The target is a DUF5753 domain-containing protein from Nocardiopsis sp. JB363.

Target sequence: MDLLHQERGQAAREVHGAQVWCPHGVPPLLQTADYARCVLRSHALPQDMVEQLVDVRMMRVSQVAAQRHIPARYEAVLTRTGYEHPPAGATNQIMAQQWAQLADLGALAHVRLRVLPAAEHHRGAGGLGGFSLYPDGSACTTGPEGPRPPLEGALVARERFAHLWQLSPPYPG

Starting binder: SLKFSLLLNIIYNIIKAYLKGDNEEMNEILKENLKSVPVEDLLEAAKKAKEKGMNIGGHTPEDIKIAIEILEKEKEKEEKEKQ

Modelled complex:
Amino acid sequence: MDLLHQERGQAAREVHGAQVWCPHGVPPLLQTADYARCVLRSHALPQDMVEQLVDVRMMRVSQVAAQRHIPARYEAVLTRTGYEHPPAGATNQIMAQQWAQLADLGALAHVRLRVLPAAEHHRGAGGLGGFSLYPDGSACTTGPEGPRPPLEGALVARERFAHLWQLSPPYPG
Amino acid sequence: SLKFSLLLNIIYNIIKAYLKGDNEEMNEILKENLKSVPVEDLLEAAKKAKEKGMNIGGHTPEDIKIAIEILEKEKEKEEKEKQ
Repeated sequence: MDLLHQERGQAAREVHGAQVWCPHGVPPLLQTADYARCVLRSHALPQDMVEQLVDVRMMRVSQVAAQRHIPARYEAVLTRTGYEHPPAGATNQIMAQQWAQLADLGALAHVRLRVLPAAEHHRGAGGLGGFSLYPDGSACTTGPEGPRPPLEGALVARERFAHLWQLSPPYPG
Repeated sequence: SLKFSLLLNIIYNIIKAYLKGDNEEMNEILKENLKSVPVEDLLEAAKKAKEKGMNIGGHTPEDIKIAIEILEKEKEKEEKEKQ
């Protein structure tokens, strides 16, 4: 299945680290199972496909937490509007658990989470949405639902991430 | 020591593999995570979640009982290997 192969492919690309700009929600590698299920159900996928994607996504999160390849580092820039917005079907408890996981991941020495201040949102608005950068120099567009078609202009995305990173204070833990 | 929500993610993966009947996957999840996470920490997190009536990714407190039983067996196995 193309979506499942894409999800597994993203896990492989993330083994050595990732830099992620995700303004519209929680990026997949930081999601809880319930949050992931909510975002994936909105795509009108068969239920067994949703569950398989959630399973792979939870292994991606475990990979981030374990730091299996030193010096693998994970950096993400989020927006408050993005990580506070509940996907369809997400309860208050699902959102609270998702926010607690962001705090826990951000406390790991090899995981750094930052939040672009509302005053600086115009600096993120010029793109087509989120993107991910990998140590091998490749990039893709990224959203809470998962990977997108390959990103054109990876050099521009790298400069953009560096700028967003410098503007953004740490995720409030 | 791993934070609570991250311990719950590991517990989720254990329960899911067990319920699918995929013992090889479950054993791999246990092997990989127990290298760096004490089984006691996972047990404490699972018992706390069950006691509070929490769901873990859609798994009920009764499903969490399955993880507790699996982890208690792993703890006994580790204690025997230390003898």

All structures and effects on binding here are computed predictions, and none has been tested experimentally.

## Candidate 1: Glu32 and Glu40

The binder's glutamate 32 (helix 2) changes to phenylalanine and glutamate 40 (helix 3) to aspartate. Neither glutamate has a lasting target contact. The predicted effect is strongly positive, and this becomes the parent sequence.

Phe32 lies against the target's Ala66 and Arg68, while Asp40 makes no stable contact. The binder's Asn9 also trades a hydrogen bond to target Gln101 for one to Ser62, and meets Val61. The ring's added packing is the likelier cause, though neither change is tested alone.

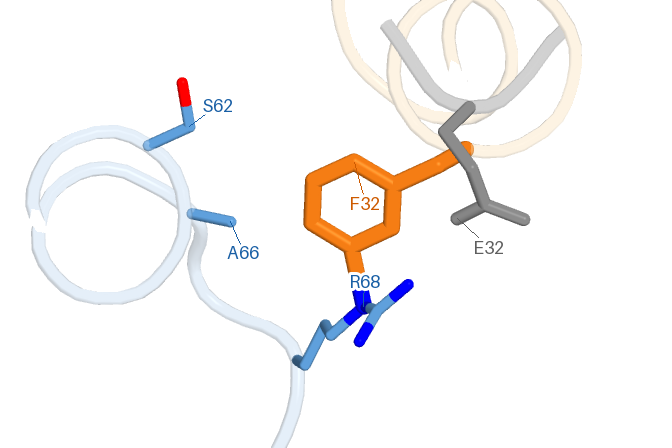
Glutamate 32 (gray) to phenylalanine (orange), with target Ser62, Ala66 and Arg68 in blue. The close-ups each come from a single predicted structure, whose polar contacts are dashed; the description keeps to bonds found in a majority of the models.

## Candidate 2: Asn9 and Gly57

Asparagine 9, bonded to target Ser62 from helix 1, changes to tryptophan. Glycine 57, whose loop backbone hydrogen-bonds to target Arg37, changes to glutamine. The candidate is far inferior by the score and is dropped.

No reliable binding pose emerges. Tryptophan may crowd a small polar site, or the loop may need glycine's flexibility.

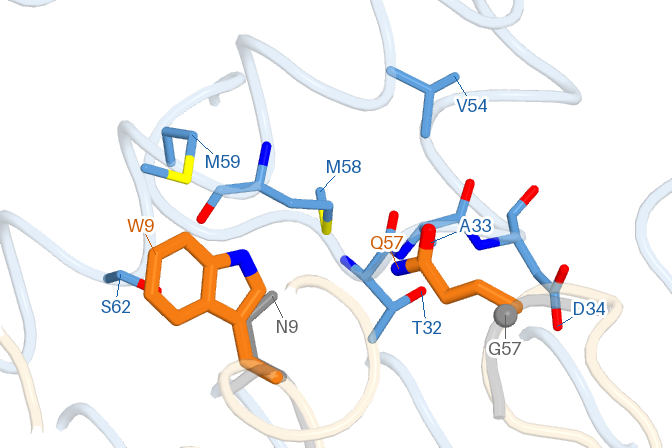
Asparagine 9 to tryptophan and glycine 57 to glutamine, overlaid on the earlier pose near target Asp34, Met58 and Ser62.

## Candidate 3: Phe4 and Asp22

Phenylalanine 4, which grazes target Asp104 from helix 1, changes to tryptophan. Aspartate 22, a loop residue without a stable contact, changes to methionine. The predicted effect is large and positive, so both carry forward.

Trp4 still only grazes Asp104, but Met22 and the binder's Met26 now rest on target Met59, and Leu6 reaches target Ala65. Covering the hydrophobic Met59 plausibly helps, although the two changes cannot be separated.

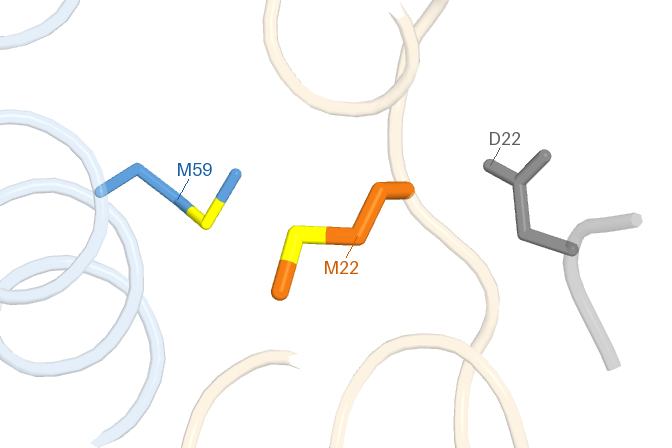
Aspartate 22 to methionine beside target Met59, with the old binder overlaid on the new pose.

## Candidate 4: Asn9

Asparagine 9 changes to proline. In the parent sequence it touches target Val61 and hydrogen-bonds to both the backbone and side chain of Ser62. By the score, the result is far inferior and is discarded.

Pro9 touches both residues without those bonds. The binder shifts, gaining contacts through Ile10 and Val37 but losing some through Ser5 and Leu6. Proline cannot donate hydrogen bonds and probably distorts helix 1 too.

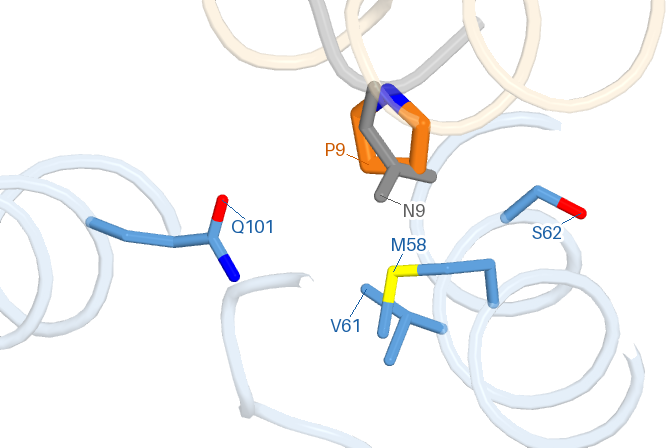
Asparagine 9 to proline, with target Met58, Val61, Ser62 and Gln101.

## Candidate 5: Glu25

Glutamate 25 in helix 2, salt-bridged to target Arg68, changes to valine. The predicted effect is neutral, and the parent sequence stays.

Val25 has no lasting contact, so the bridge seems to contribute little, as is common for charge pairs exposed to water.

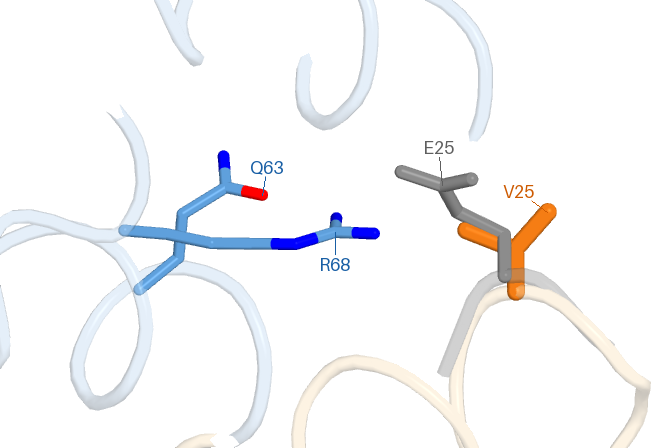
Glutamate 25 to valine, with target Gln63 and Arg68.

## Candidate 6: Lys3 and Met26

Lysine 3, a loop residue resting on target Asp104, changes to leucine. Methionine 26, on target Met59 from helix 2, changes to isoleucine. The predicted effect is strongly negative, and neither is kept.

The modeled pose is unreliable. Losing a positive charge beside Asp104 could be responsible, as could a branched side chain fitting poorly against Met59.

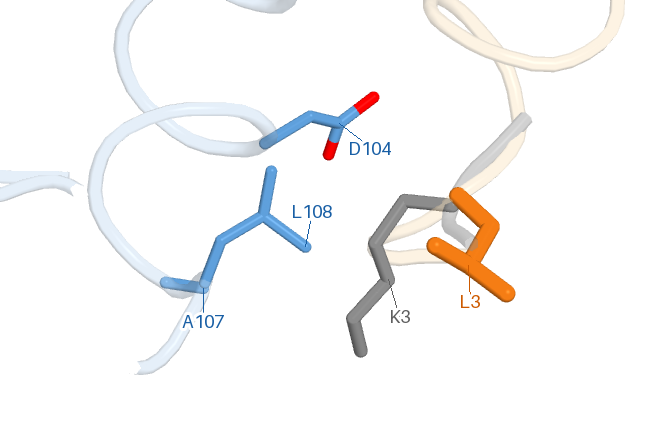
Lysine 3 to leucine, with target Asp104, Ala107 and Leu108.

## Candidate 7: Asn9 and Phe32

Asparagine 9, at target Val61 and Ser62, changes to serine, and phenylalanine 32, on target Ala66 and Arg68, to tryptophan. This candidate is inferior by the score and is set aside.

Trp32 keeps the Arg68 contact and hydrogen-bonds to the Ala66 backbone, while Ser9 only brushes Val61. Serine may be too short to reach Ser62, though tryptophan could share the blame.

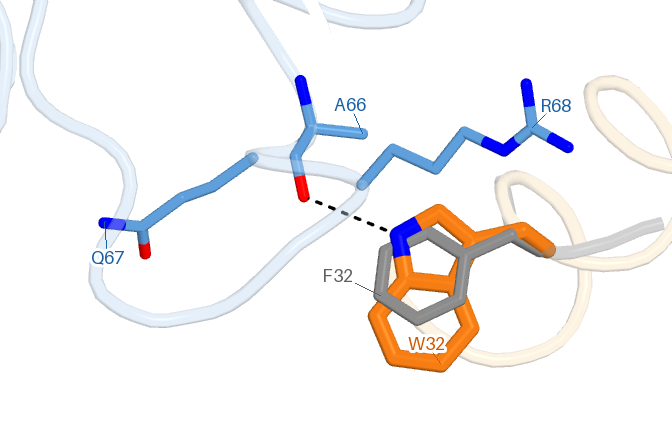
Phenylalanine 32 to tryptophan, with target Ala66, Gln67 and Arg68.

## Candidate 8: Glu28 and Phe32

In helix 2, glutamate 28, which skims target Arg68, changes to phenylalanine, and phenylalanine 32, against Ala66 and Arg68, to tyrosine. The predicted effect is sharply negative, leaving the parent sequence in place.

No dependable pose is found. The extra ring or the added hydroxyl might crowd the site around Arg68, but the cause is unresolved.

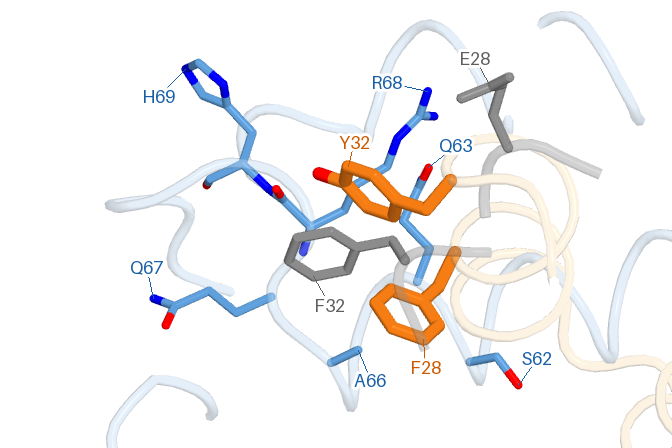
Glutamate 28 to phenylalanine and phenylalanine 32 to tyrosine, overlaid on the earlier pose near target Ala66 and Arg68.

## Candidate 9: Met26

Methionine 26, lying against target Met59, changes to glutamate. The result is superior by the score and becomes the parent sequence.

Glu26 still rests on Met59, presumably through its unbranched carbon chain, while the binder's Lys16 loses a salt bridge to target Asp55. These contacts do not explain the gain.

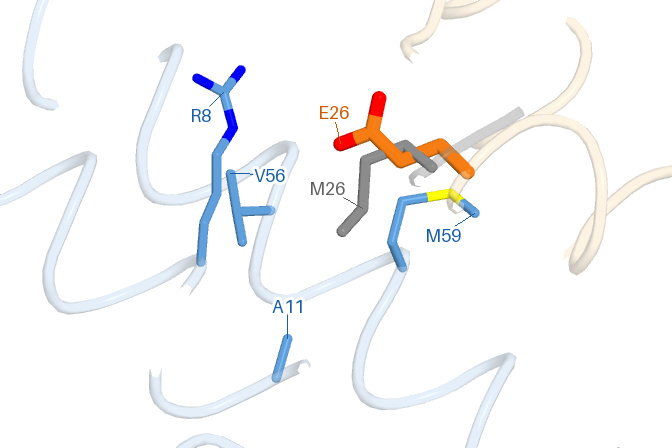
Methionine 26 to glutamate, with target Arg8, Ala11, Val56 and Met59.

## Candidate 10: Met22 and Leu30

Methionine 22, on target Met59, changes to tryptophan, and leucine 30, just within reach of Met59 from helix 2, to lysine. The predicted effect is large and negative, so both are dropped.

Neither new residue holds a contact. The binder moves, and its Asn9, Tyr12 and Asn13 lose contacts with target Met58, Asp55 and Met59, respectively. Disturbed packing around Met59 may unseat helix 1.

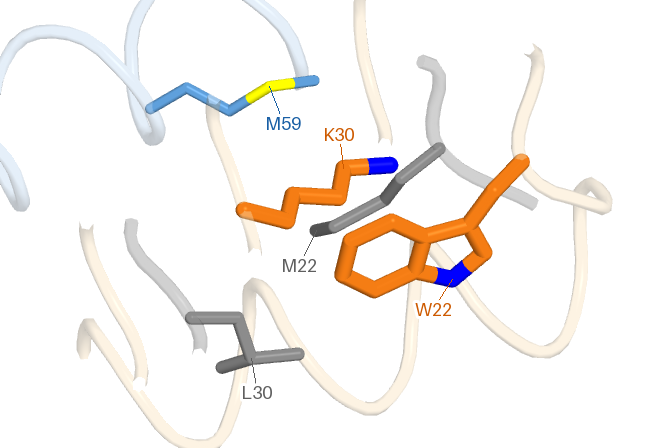
Methionine 22 to tryptophan and leucine 30 to lysine, with target Met59.

## Candidate 11: Lys16

Lysine 16 in helix 1, lying against target Asp55, changes to glutamate. The score puts this candidate far below the parent sequence, which stays.

There is no trustworthy pose. The likely reason is repulsion between the new carboxylate and Asp55.

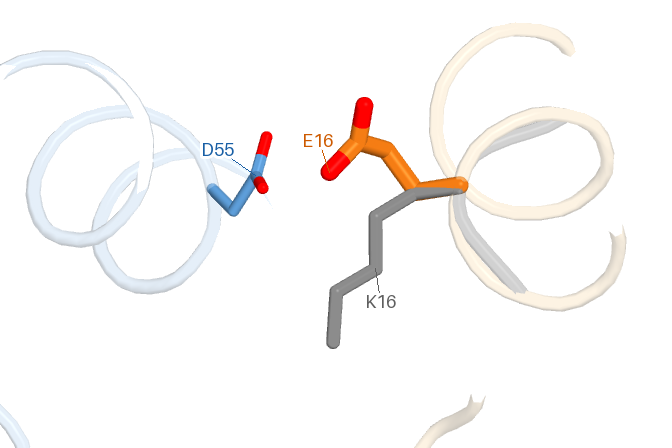
Lysine 16 to glutamate, overlaid on the earlier pose beside target Asp55.

## Candidate 12: Tyr12 and Lys20

Tyrosine 12 changes to asparagine and lysine 20 to tyrosine, both in helix 1. Tyr12 sits against target Ala33, Asp55 and Met58 and hydrogen-bonds to Asp55, with which Lys20 forms a salt bridge. The predicted effect is strongly negative, and the pair is discarded.

The binder finds no convincing placement. Asparagine probably cannot fill the ring's space, and Asp55 also loses a positive partner.

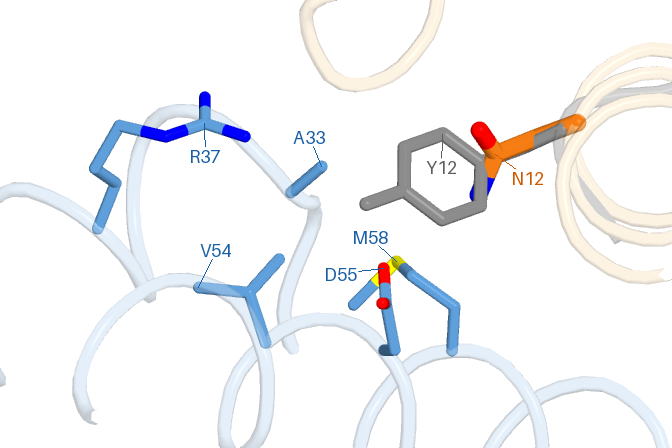
Tyrosine 12 to asparagine, overlaid on the earlier pose near target Ala33, Asp55 and Met58.

## Candidate 13: Glu25

Glutamate 25, paired with target Arg68, changes to tryptophan. By the score it is about level with the parent sequence, which is retained.

Trp25 touches target Ala11, Val56, Met59 and Gln63 and hydrogen-bonds to Gln63, but the binder's Met22 and Ile29 come off Met59. The ring appears to exchange contacts without a net gain.

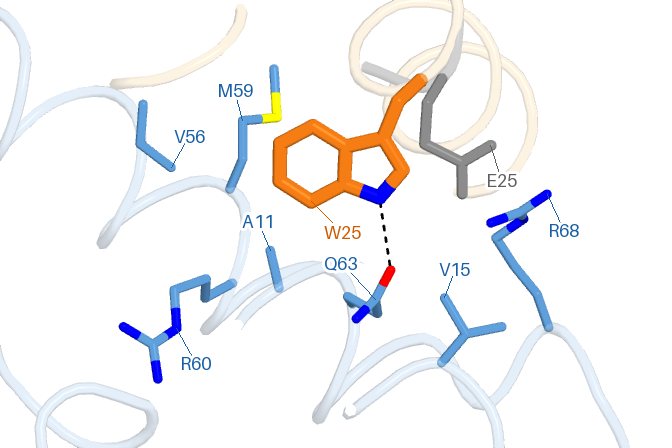
Glutamate 25 to tryptophan, with target Ala11, Val56, Met59 and Gln63.

## Candidate 14: Tyr12 and Asn13

Tyrosine 12, at target Ala33, Asp55 and Met58, changes to methionine, and asparagine 13 to leucine. Asn13 touches target Met58 and Met59 and hydrogen-bonds to Ser62 and the Met58 backbone. The candidate is far inferior by the score and is not kept.

No credible pose results. Neither new side chain can replace the lost hydrogen bonds, suggesting that hydrophobic packing alone is insufficient here.

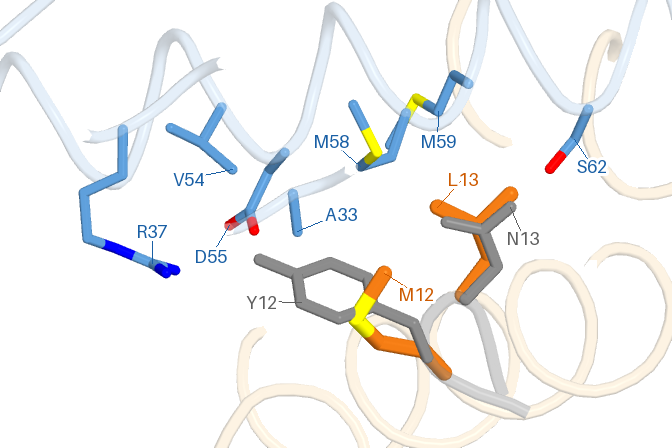
Tyrosine 12 to methionine and asparagine 13 to leucine, with target Asp55, Met58, Met59 and Ser62.

## Candidate 15: Ser5

Serine 5 in helix 1 changes to isoleucine. The serine touches target Gln101 and hydrogen-bonds to Asp104 through both backbone and side chain. The predicted effect is heavily negative, so the parent sequence stays.

Ile5 rests on target Ala100 and Gln101, but both bonds are gone. Nonpolar contact apparently cannot make up for them.

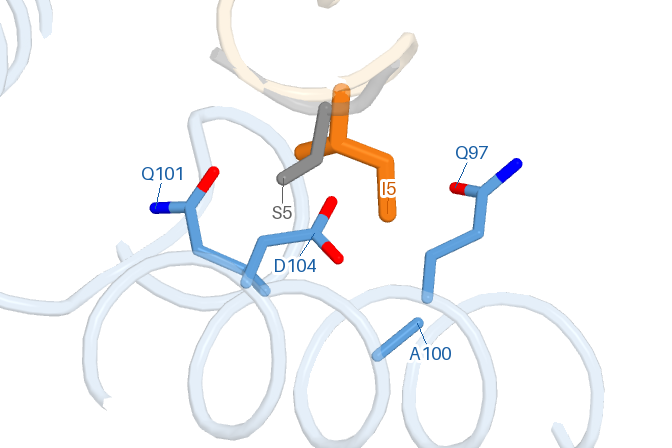
Serine 5 to isoleucine, with target Ala100, Gln101 and Asp104.

## Candidate 16: Glu25

Glutamate 25, the partner of target Arg68, changes to leucine. The predicted effect is negligible, and the change is not adopted.

Leu25 touches only target Ala11, again suggesting that the salt bridge is dispensable.

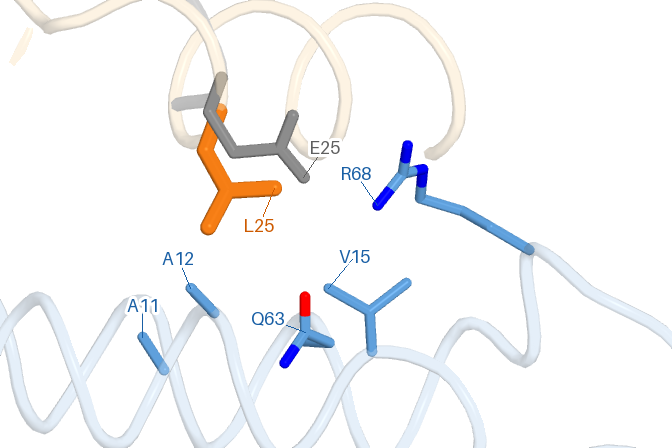
Glutamate 25 to leucine, with target Ala11, Gln63 and Arg68.

## What the target wants

The best design is candidate 9, far superior to the start by the score. It carries Trp4, Met22, Glu26, Phe32 and Asp40.

Final binder: SLKWSLLLNIIYNIIKAYLKGMNEEENEILKFNLKSVPVDDLLEAAKKAKEKGMNIGGHTPEDIKIAIEILEKEKEKEEKEKQ

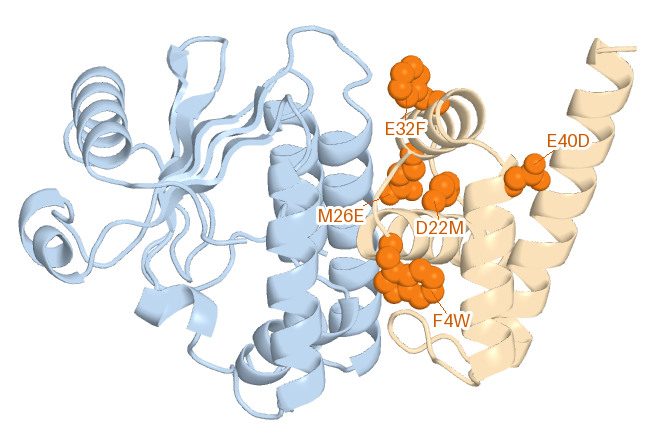
The final complex, with the target pale blue, the binder pale orange and changed side chains as orange spheres.

The predictions favor a helix 1 with well-placed hydrogen bonds: Ser5 for the target's Asp104, and Asn9 and Asn13 for its Met58 backbone and Ser62. Tyr12 supplies both a ring and a bond to target Asp55, which also has the binder's Lys16 and Lys20 beside it. Leu6 covers target Leu105 and Leu108.

Beyond that helix, they favor Met22, Glu26 and Ile29 around target Met59, and Phe32 on target Ala66 and Arg68. Position 25 tolerates varied side chains without benefit.

Single changes argue against isoleucine at 5, proline at 9 and a negative charge at 16. Paired changes caution, less specifically, against removing the hydrogen-bonding groups at 12 and 13 or enlarging residues 9, 22, 32 and 57.